# Mutating an Antibody Fv Against an Acyl Carrier Protein

The target was the bacterial Act minimal PKS acyl carrier protein.

Target sequence: METMTLDDLMRILVECAGSEEGVLSGEDVFDRSFEDLGYDSLALMESAARIKQEFGVSVPDDDITEVETPRSLLDLVNGAITATATAAATVA

Starting Fv, numbered sequentially along each chain: VH: EVQLVQSGAEVKKPGESLKISCKGSGYSSKILLIGWVRQMPGKGLEWMGIIDVIRSSIRYSPSFQGQVTISADKSITTAYLQWSSLKASDTAMYYCARYGIWFTGEDYHWGQGTLVTVSS VL: DIVMTQTPLSSPVTLGQPASISCRSSQSLLLKNGNSDLYWLQQRPGQPPRLLIYEGSNRASGVPDRFSGSGAGTDFTLKISRVEAEDVGVYYCMQVYQLPYTFGGGTKVEIK

Predicted structure:
């Protein structure tokens, strides 16, 4: 099962936010808070829908309440993908 | 305990203004997403729009864009639905609902509804 | 906008018998994992709606086993295996795939 890359996540965030934050520079934008980047919960909702569409995972909303940065969101999503893959391999 | 408490029923005449409220409690202060749903008498559910109460970001259904105003007061965790000039066709039950970011259902809760009656 | 079409409009059913409600979307709601971004809601008389099913087939917490959702992509079904008196009400499908979110027209379940 393929994990989500930082490039995948930033593409989704840019497409869903529709804001100036979409220009990637390769700097520590991934560790800045969504609040500082100008992303709100509505942009995160649309991004979550795209993540579910492209990678087929979702996480409990309680876990998302602690996500404040793009890197934290990436780690949360990839943790879910990896856990699903591990569970399938164990059964097999 | 998570709760959404809506303001009381309203009886109005055409042309009057109205602002109804939906107060959330028992939620994290970082994220509060409130959507509004209309149900005209004997009819189905219509999604009107959604607001991030904390950041006041809004998305409207195209059918309701320009017809109502959605707003919020984050200091009291309250969302509002507002008409500048009511019409008889605005007679309906109005629900607020809290949305989770991932739509998993754990945070999907509804208020009790506010009945708005507009008659001449 | 994604149009959601429900059938039947009304489903009178004998107590203890099954009920089946269909919902069709104007475009695919399919997710990579094979599920679809579709809710089923129940509205009992005089009450706000409540969530029964999410992602097309997952029961929400506290929903009895007699409720099941199936289908994928554009065609979805809610089944009640044995209808009880408390199941009377209107059932709606709702897509949460993309904004604006949209509801089906509703299906009234009643005891005949």
């Amino acid at each position: 099962m393929e994990t989500m890359t930082l490039d995948d996540l930033m593409r989704i965030l840019v497409e869903c936010a529709g804001s100036e934050e979409g220009v990637l520079s390769g700097e520590d934008v991934f560790d800045r808070s969504f609040e500082d980047l100008g992303y709100d919960s509505l942009a995160l909702m649309e991004s979550a829908a795209r993540i579910k569409q492209e990678f087929g995972v979702s996480v409990p909303d309680d876990d998302i309440t602690e996500v404040e940065t793009p890197r934290s969101l990436l780690d949360l999503v990839n943790g879910a993908i990896t856990a699903t893959a591990t569970a399938a391999a164990t059964v097999a | 305990e998570v709760q959404l408490v809506q303001s009381g029923a309203e009886v109005k005449k055409p042309g009057e203004s109205l602002k109804i409220s939906c107060k959330g409690s028992g939620y994290s202060s970082k994220i509060l997403l409130i959507g509004w749903v209309r149900q005209m008498p004997g009819k189905g559910l219509e999604w009107m729009g959604i607001i991030d109460v904390i950041r006041s970001s809004i998305r409207y259904s195209p059918s309701f864009q320009g017809q109502v105003t959605i707003s919020a007061d984050k200091s009291i965790t309250t969302a509002y639905l507002q008409w500048s000039s009511l019409k008889a066709s605005d007679t309906a039950m109005y629900y607020c609902a809290r949305y989770g970011i991932w739509f998993t259902g754990e945070d999907y809760h509804w208020g009790q509804g506010t009945l708005v009656t507009v008659s001449s | 906008d994604i149009v959601m079409t429900q059938t039947p409009l009304s489903s009178p059913v004998t107590l203890g018998q099954p009920a089946s409600i269909s919902c069709r979307s104007s475009q695919s709601l399919l997710l990579k994992n094979g599920n679809s971004d579709l809710y089923w809601l129940q509205q009992r008389p005089g009450q706000p709606p409540r969530l029964l099913i999410y992602e097309g087939s997952n029961r929400a917490s506290g929903v009895p086993d007699r409720f099941s959702g199936s289908g994928a992509g554009t065609d979805f079904t809610l089944k009640i295996s044995r209808v009880e008196a408390e199941d009377v009400g209107v059932y709606y499908c709702m897509q949460v795939y993309q904004l604006p979110y949209t509801f089906g027209g509703g299906t009234k379940v009643e005891i005949k």

All structures and changes in binding were predicted by a computational model rather than measured.

## Variant 1

Light lysine 32 was mutated to glycine. In CDR-L1, the lysine had rested against target Glu54 and Phe55 and shared a backbone hydrogen bond with Gln53.

The mutation was predicted to be advantageous and entered the working design. Glycine bonded backbone to backbone with target Lys52 as well as Gln53, so its flexibility probably helped the loop fit the end of that helix.

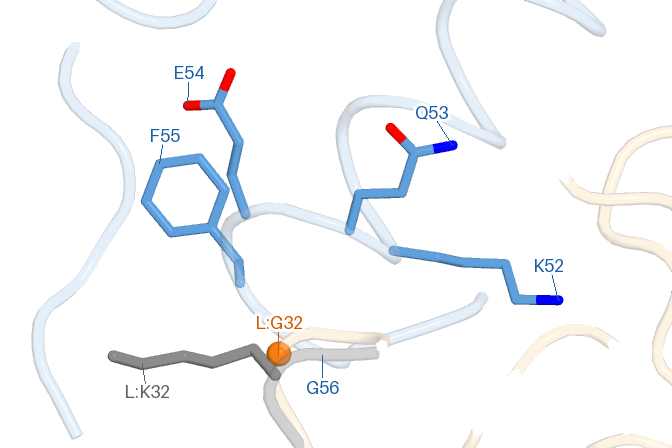
Light lysine 32 (gray) to glycine (orange), with target Lys52 through Gly56 in blue. Each close-up shows one of several predicted models, with close polar atoms joined by dashes; the text follows the consensus of the predictions, so the two can differ.

## Variant 2

Light aspartate 37, which formed a salt bridge from CDR-L1 to target Lys52, was changed to glutamine.

This variant was expected to be a weaker binder, so aspartate stayed. The neutral amide only grazed the lysine, suggesting that the negative charge mattered.

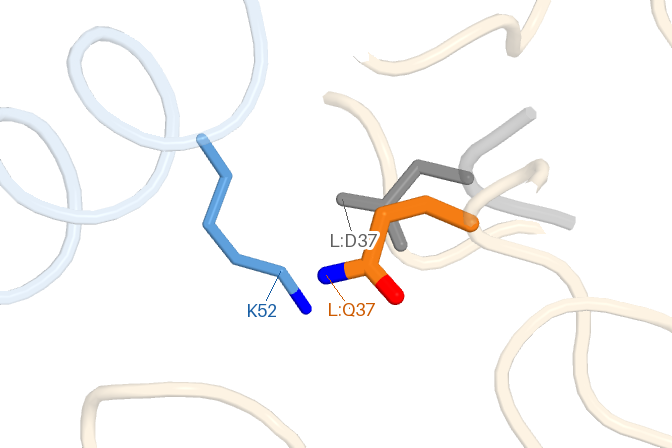
Light aspartate 37 to glutamine, beside target Lys52.

## Variant 3

Light glycine 32, the backbone partner of target Lys52 and Gln53, was mutated to threonine.

Predicted to be severely damaging, the mutation was dropped. Threonine hydrogen-bonded to the target backbone at Lys52, Gln53 and Gly56, but heavy Leu33, Ile101 and Trp102 lost contact with target Leu42, Leu44 and Ile51, respectively. A stiffer, branched residue may have shifted the antibody, gaining local bonds at the cost of hydrophobic packing elsewhere.

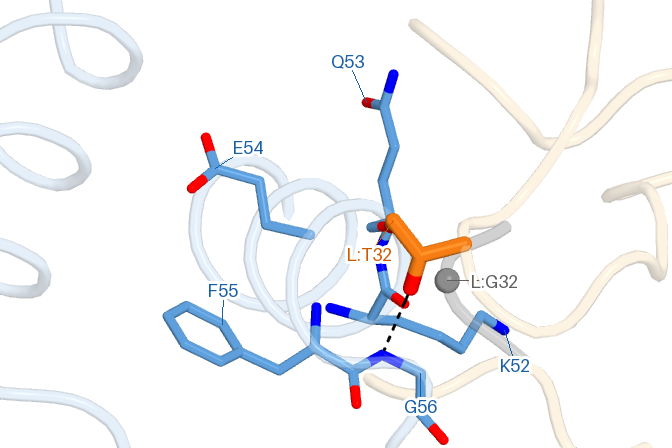
Light glycine 32 to threonine, with target Lys52 through Gly56.

## Variant 4

In CDR-H3, heavy tryptophan 102 was mutated to phenylalanine. Tryptophan had nestled among target Ala48, Ile51, Lys52, Ser58, Val59 and Ile64, hydrogen-bonding with Lys52, Val59 and Asp61.

The change was expected to help and was carried forward. Phenylalanine gave up the bonds to Val59 and Asp61 but covered the same largely hydrophobic patch, while heavy Arg98 gained a salt bridge to target Asp61. The smaller ring perhaps fitted more comfortably.

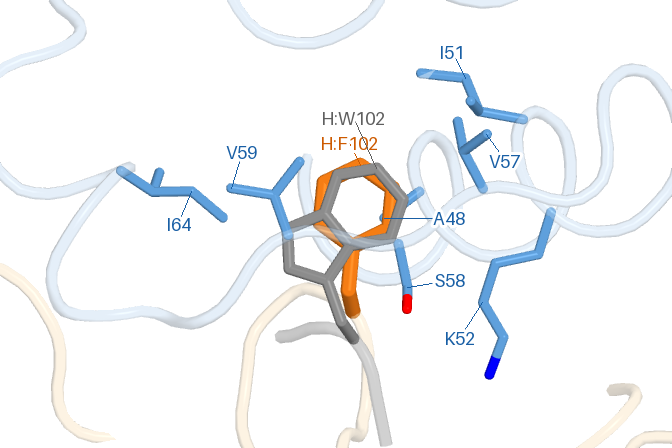
Heavy tryptophan 102 to phenylalanine, among target Ala48, Ile51, Lys52, Val59 and Ile64.

## Variant 5

Heavy arginine 59, a CDR-H2 residue salt-bridged to target Glu46, was changed to tryptophan.

The mutation was predicted to be tolerated, without benefit, and was not kept. Tryptophan merely brushed target Leu42 and Glu46. New contacts elsewhere, including a hydrogen bond from light Glu55 to target Ser58, may have offset the lost bridge.

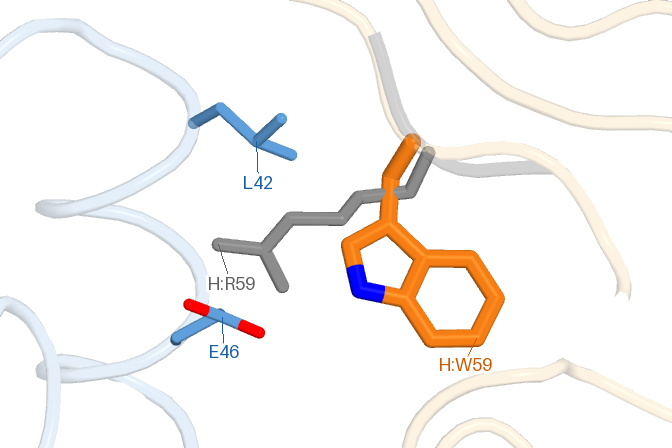
Heavy arginine 59 to tryptophan, near target Leu42 and Glu46.

## Variant 6

Heavy phenylalanine 102 was mutated to leucine. Its ring had occupied the patch around target Ala48, Ile51, Val59 and Ile64.

A much weaker binder was expected, and phenylalanine remained. Leucine kept the backbone bond to target Lys52 but lay against Ser58 alone, and heavy Lys30 lost its salt bridge to target Glu68. Hydrophobicity apparently did not suffice without the reach and flat face of a ring.

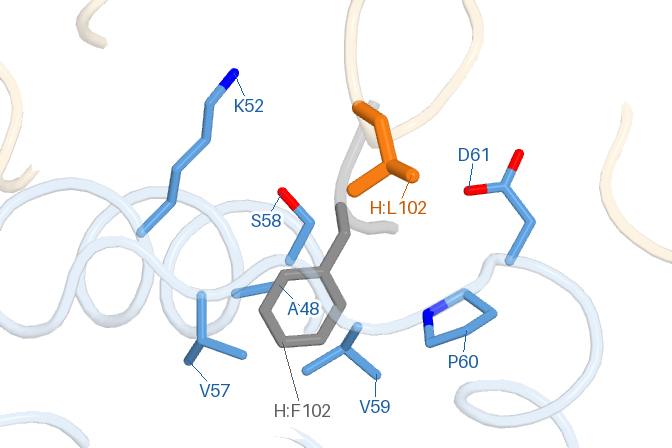
Heavy phenylalanine 102 to leucine, with target Ala48, Lys52, Ser58 and Val59.

## Variant 7

Heavy serine 57, hydrogen-bonded from CDR-H2 to target Asp40, was changed to leucine.

This mutation was expected to hurt and was set aside. Leucine touched Asp40 but could not donate a hydrogen bond from its side chain, and a nonpolar group was probably a poor neighbor for the carboxylate.

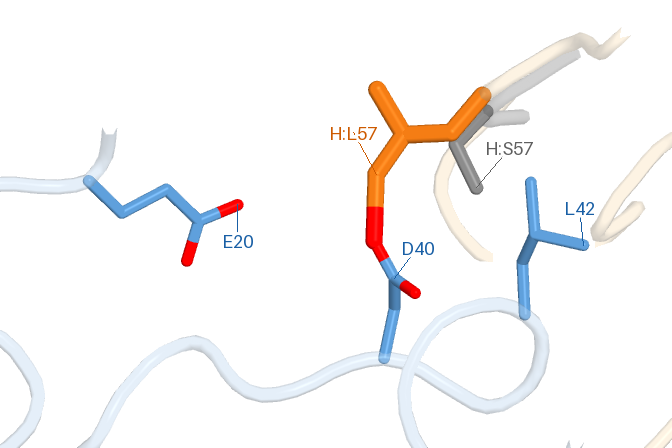
Heavy serine 57 to leucine, near target Glu20, Asp40 and Leu42.

## Variant 8

Heavy aspartate 52 was mutated to threonine. This CDR-H2 aspartate had hydrogen-bonded to the backbone of target Ser41 while lying near the similarly charged Asp40.

The change was predicted to be damaging, so aspartate was retained. Threonine contacted target Ser41 and Leu42 without that bond. Carboxylates often cap exposed backbone amides where a helix begins, and this benefit likely outweighed the repulsion.

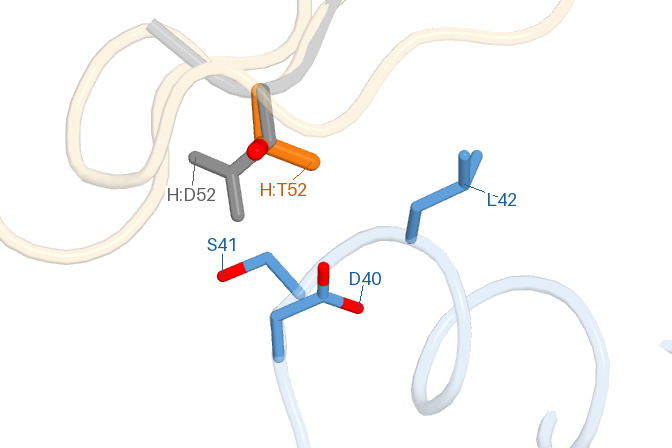
Heavy aspartate 52 to threonine, with target Asp40, Ser41 and Leu42.

## Variant 9

Heavy phenylalanine 103, a CDR-H3 residue in faint contact with target Lys52, was changed to glutamine.

The variant was expected to be a stronger binder and became the working design. Glutamine only skimmed the target, but heavy Ile101 gained contact with target Met45, and heavy Phe102 and Thr104 gained hydrogen bonds to target Asp61, which lost its bridge to heavy Arg98. The benefit seemed indirect, arising as the loop resettled.

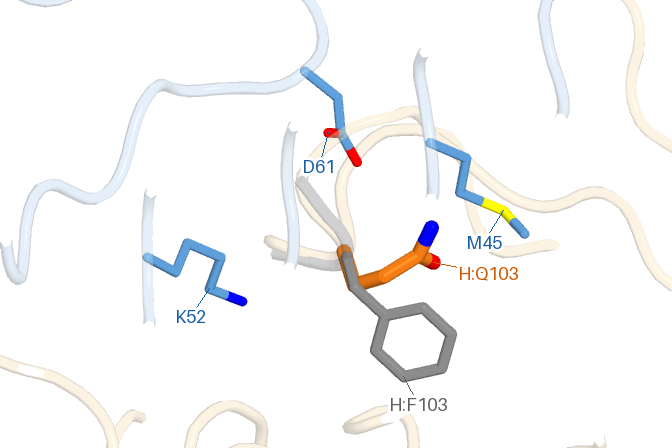
Heavy phenylalanine 103 to glutamine, near target Met45, Lys52 and Asp61.

## Variant 10

In CDR-H1, heavy leucine 33 was mutated to isoleucine. Leucine had lain against target Ser41, Leu42 and Met45.

The swap was predicted to be neutral, and leucine stayed. Isoleucine lost Leu42 but still met Ser41 and Met45, apparently serving much the same hydrophobic role.

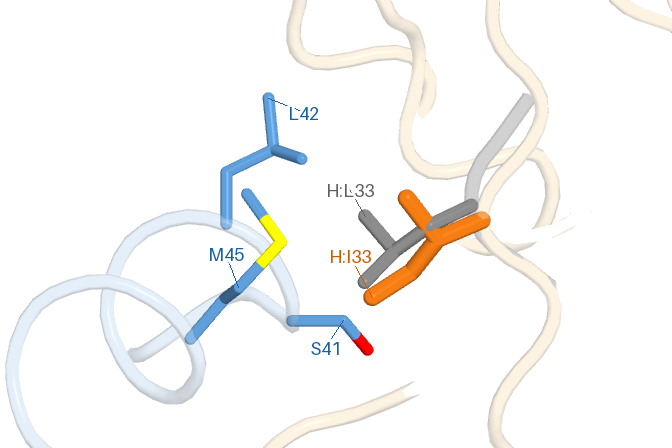
Heavy leucine 33 to isoleucine, with target Ser41, Leu42 and Met45.

## Variant 11

Heavy aspartate 107 was changed to serine. In CDR-H3, it had touched target Asp61, bringing its negative charge close to that residue and Asp62.

Binding was expected to change little, so the working design stood. Serine removed the repulsion and hydrogen-bonded to Asp61, but heavy Phe102 and Thr104 lost bonds there, possibly cancelling the gain.

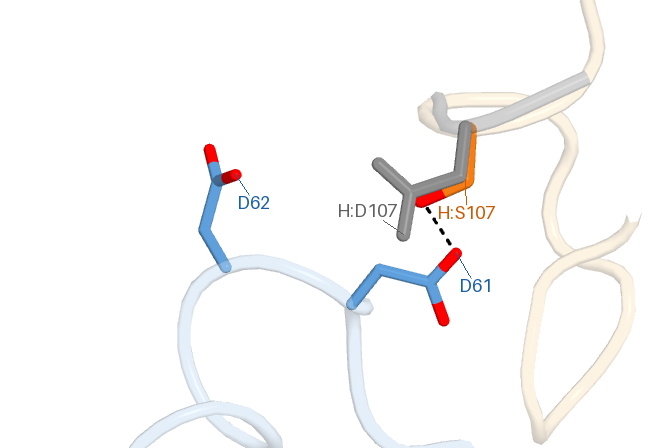
Heavy aspartate 107 to serine, beside target Asp61 and Asp62.

## Variant 12

Heavy aspartate 107, still facing target Asp61 and Asp62, was next mutated to glycine.

The mutation was predicted to be tolerated, with no gain, and was not adopted. Glycine made no lasting contact with the target, implying that this position contributed little on balance.

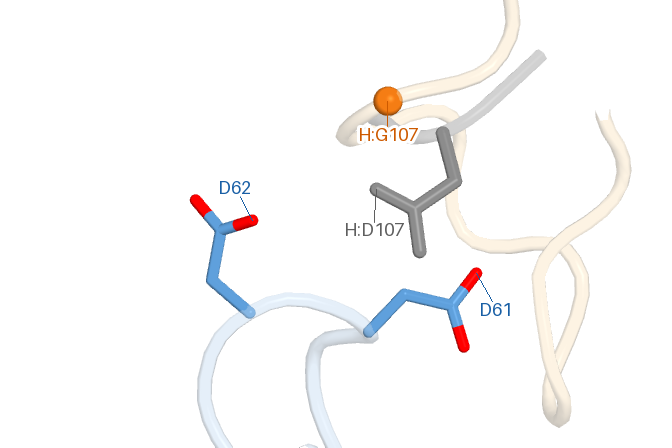
Heavy aspartate 107 to glycine, with target Asp61 and Asp62.

## Variant 13

Light tyrosine 97 was changed to phenylalanine. This CDR-L3 residue had leaned on target Gln53 and hydrogen-bonded to it through its own backbone.

Expected neither to help nor to hurt, the change was left out. Phenylalanine preserved those interactions, so the hydroxyl appeared dispensable.

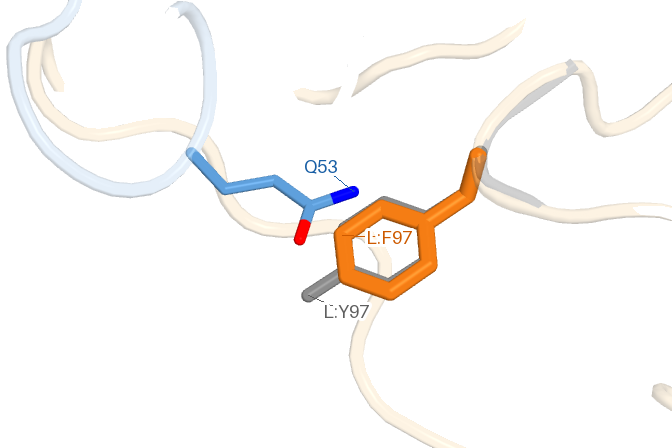
Light tyrosine 97 to phenylalanine, beside target Gln53.

## Variant 14

Heavy phenylalanine 102, seated among target Ala48, Ile51, Lys52, Val59 and Ile64, was mutated to serine.

The variant was expected to be a weaker binder and was discarded. Serine added hydrogen bonds to target Asp61 and the Val59 backbone, but these presumably could not replace the ring's hydrophobic packing.

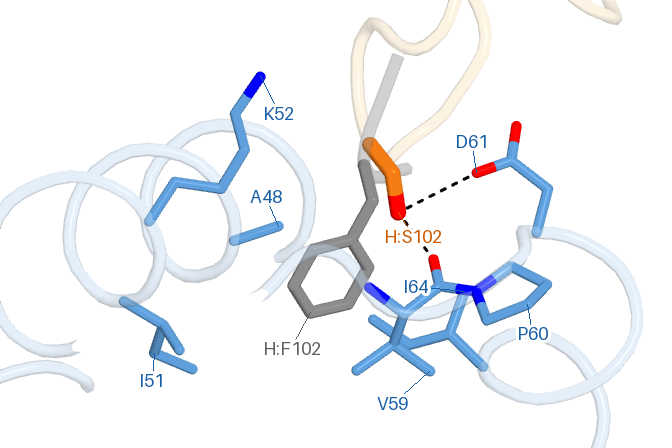
Heavy phenylalanine 102 to serine, among target Ala48, Ile51, Val59, Asp61 and Ile64.

## Variant 15

Light tyrosine 97, resting on target Gln53, was changed to tryptophan.

The predicted effect was negligible, and tyrosine was kept. Tryptophan held the same contact and backbone bond, suggesting that ring size mattered little here.

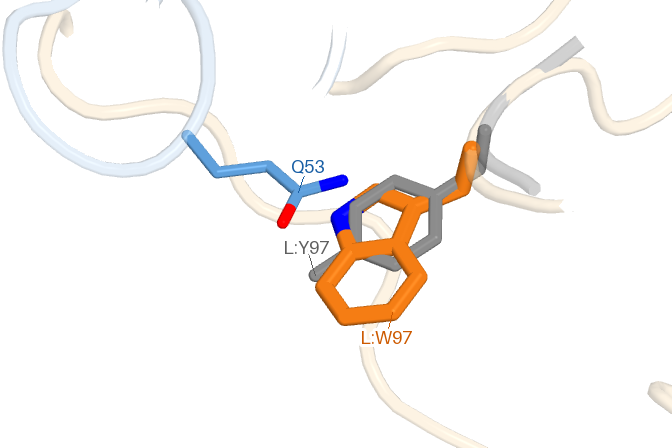
Light tyrosine 97 to tryptophan, beside target Gln53.

## The final design and the target's preferences

The best design was variant 9, combining light lysine 32 to glycine, heavy tryptophan 102 to phenylalanine and heavy phenylalanine 103 to glutamine. It was expected to be a far stronger binder than the starting Fv, and its interface was modelled with confidence.

Final Fv: VH: EVQLVQSGAEVKKPGESLKISCKGSGYSSKILLIGWVRQMPGKGLEWMGIIDVIRSSIRYSPSFQGQVTISADKSITTAYLQWSSLKASDTAMYYCARYGIFQTGEDYHWGQGTLVTVSS VL: DIVMTQTPLSSPVTLGQPASISCRSSQSLLLGNGNSDLYWLQQRPGQPPRLLIYEGSNRASGVPDRFSGSGAGTDFTLKISRVEAEDVGVYYCMQVYQLPYTFGGGTKVEIK

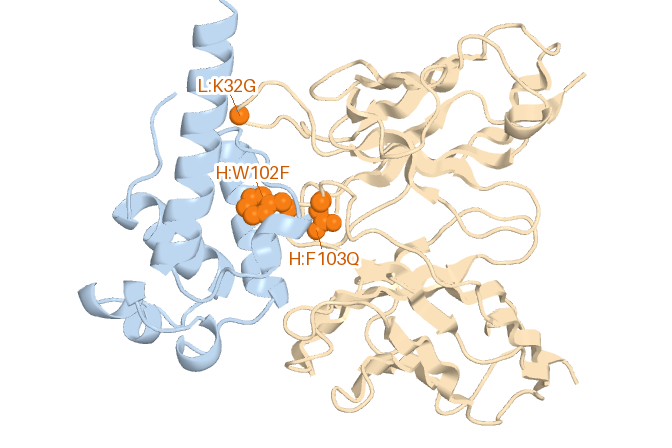
The final complex, with the target pale blue, the antibody pale orange and the mutated side chains as orange spheres.

The predictions favored an aromatic ring at heavy 102, preferably phenylalanine, in the patch around target Ala48, Ile51, Val59 and Ile64, with glutamine beside it at heavy 103. Around target Lys52, they favored flexible glycine at light 32 and a negative charge at light 37. Target Asp40 and Ser41 were best served by hydrogen-bonding partners, heavy Ser57 and Asp52.

Heavy 33, 59 and 107 and light 97 accepted the replacements tried without predicted gain. The changes to avoid were removing the ring at heavy 102, placing threonine at light 32, neutralizing light 37, and giving up the hydrogen bonds at heavy 52 or 57.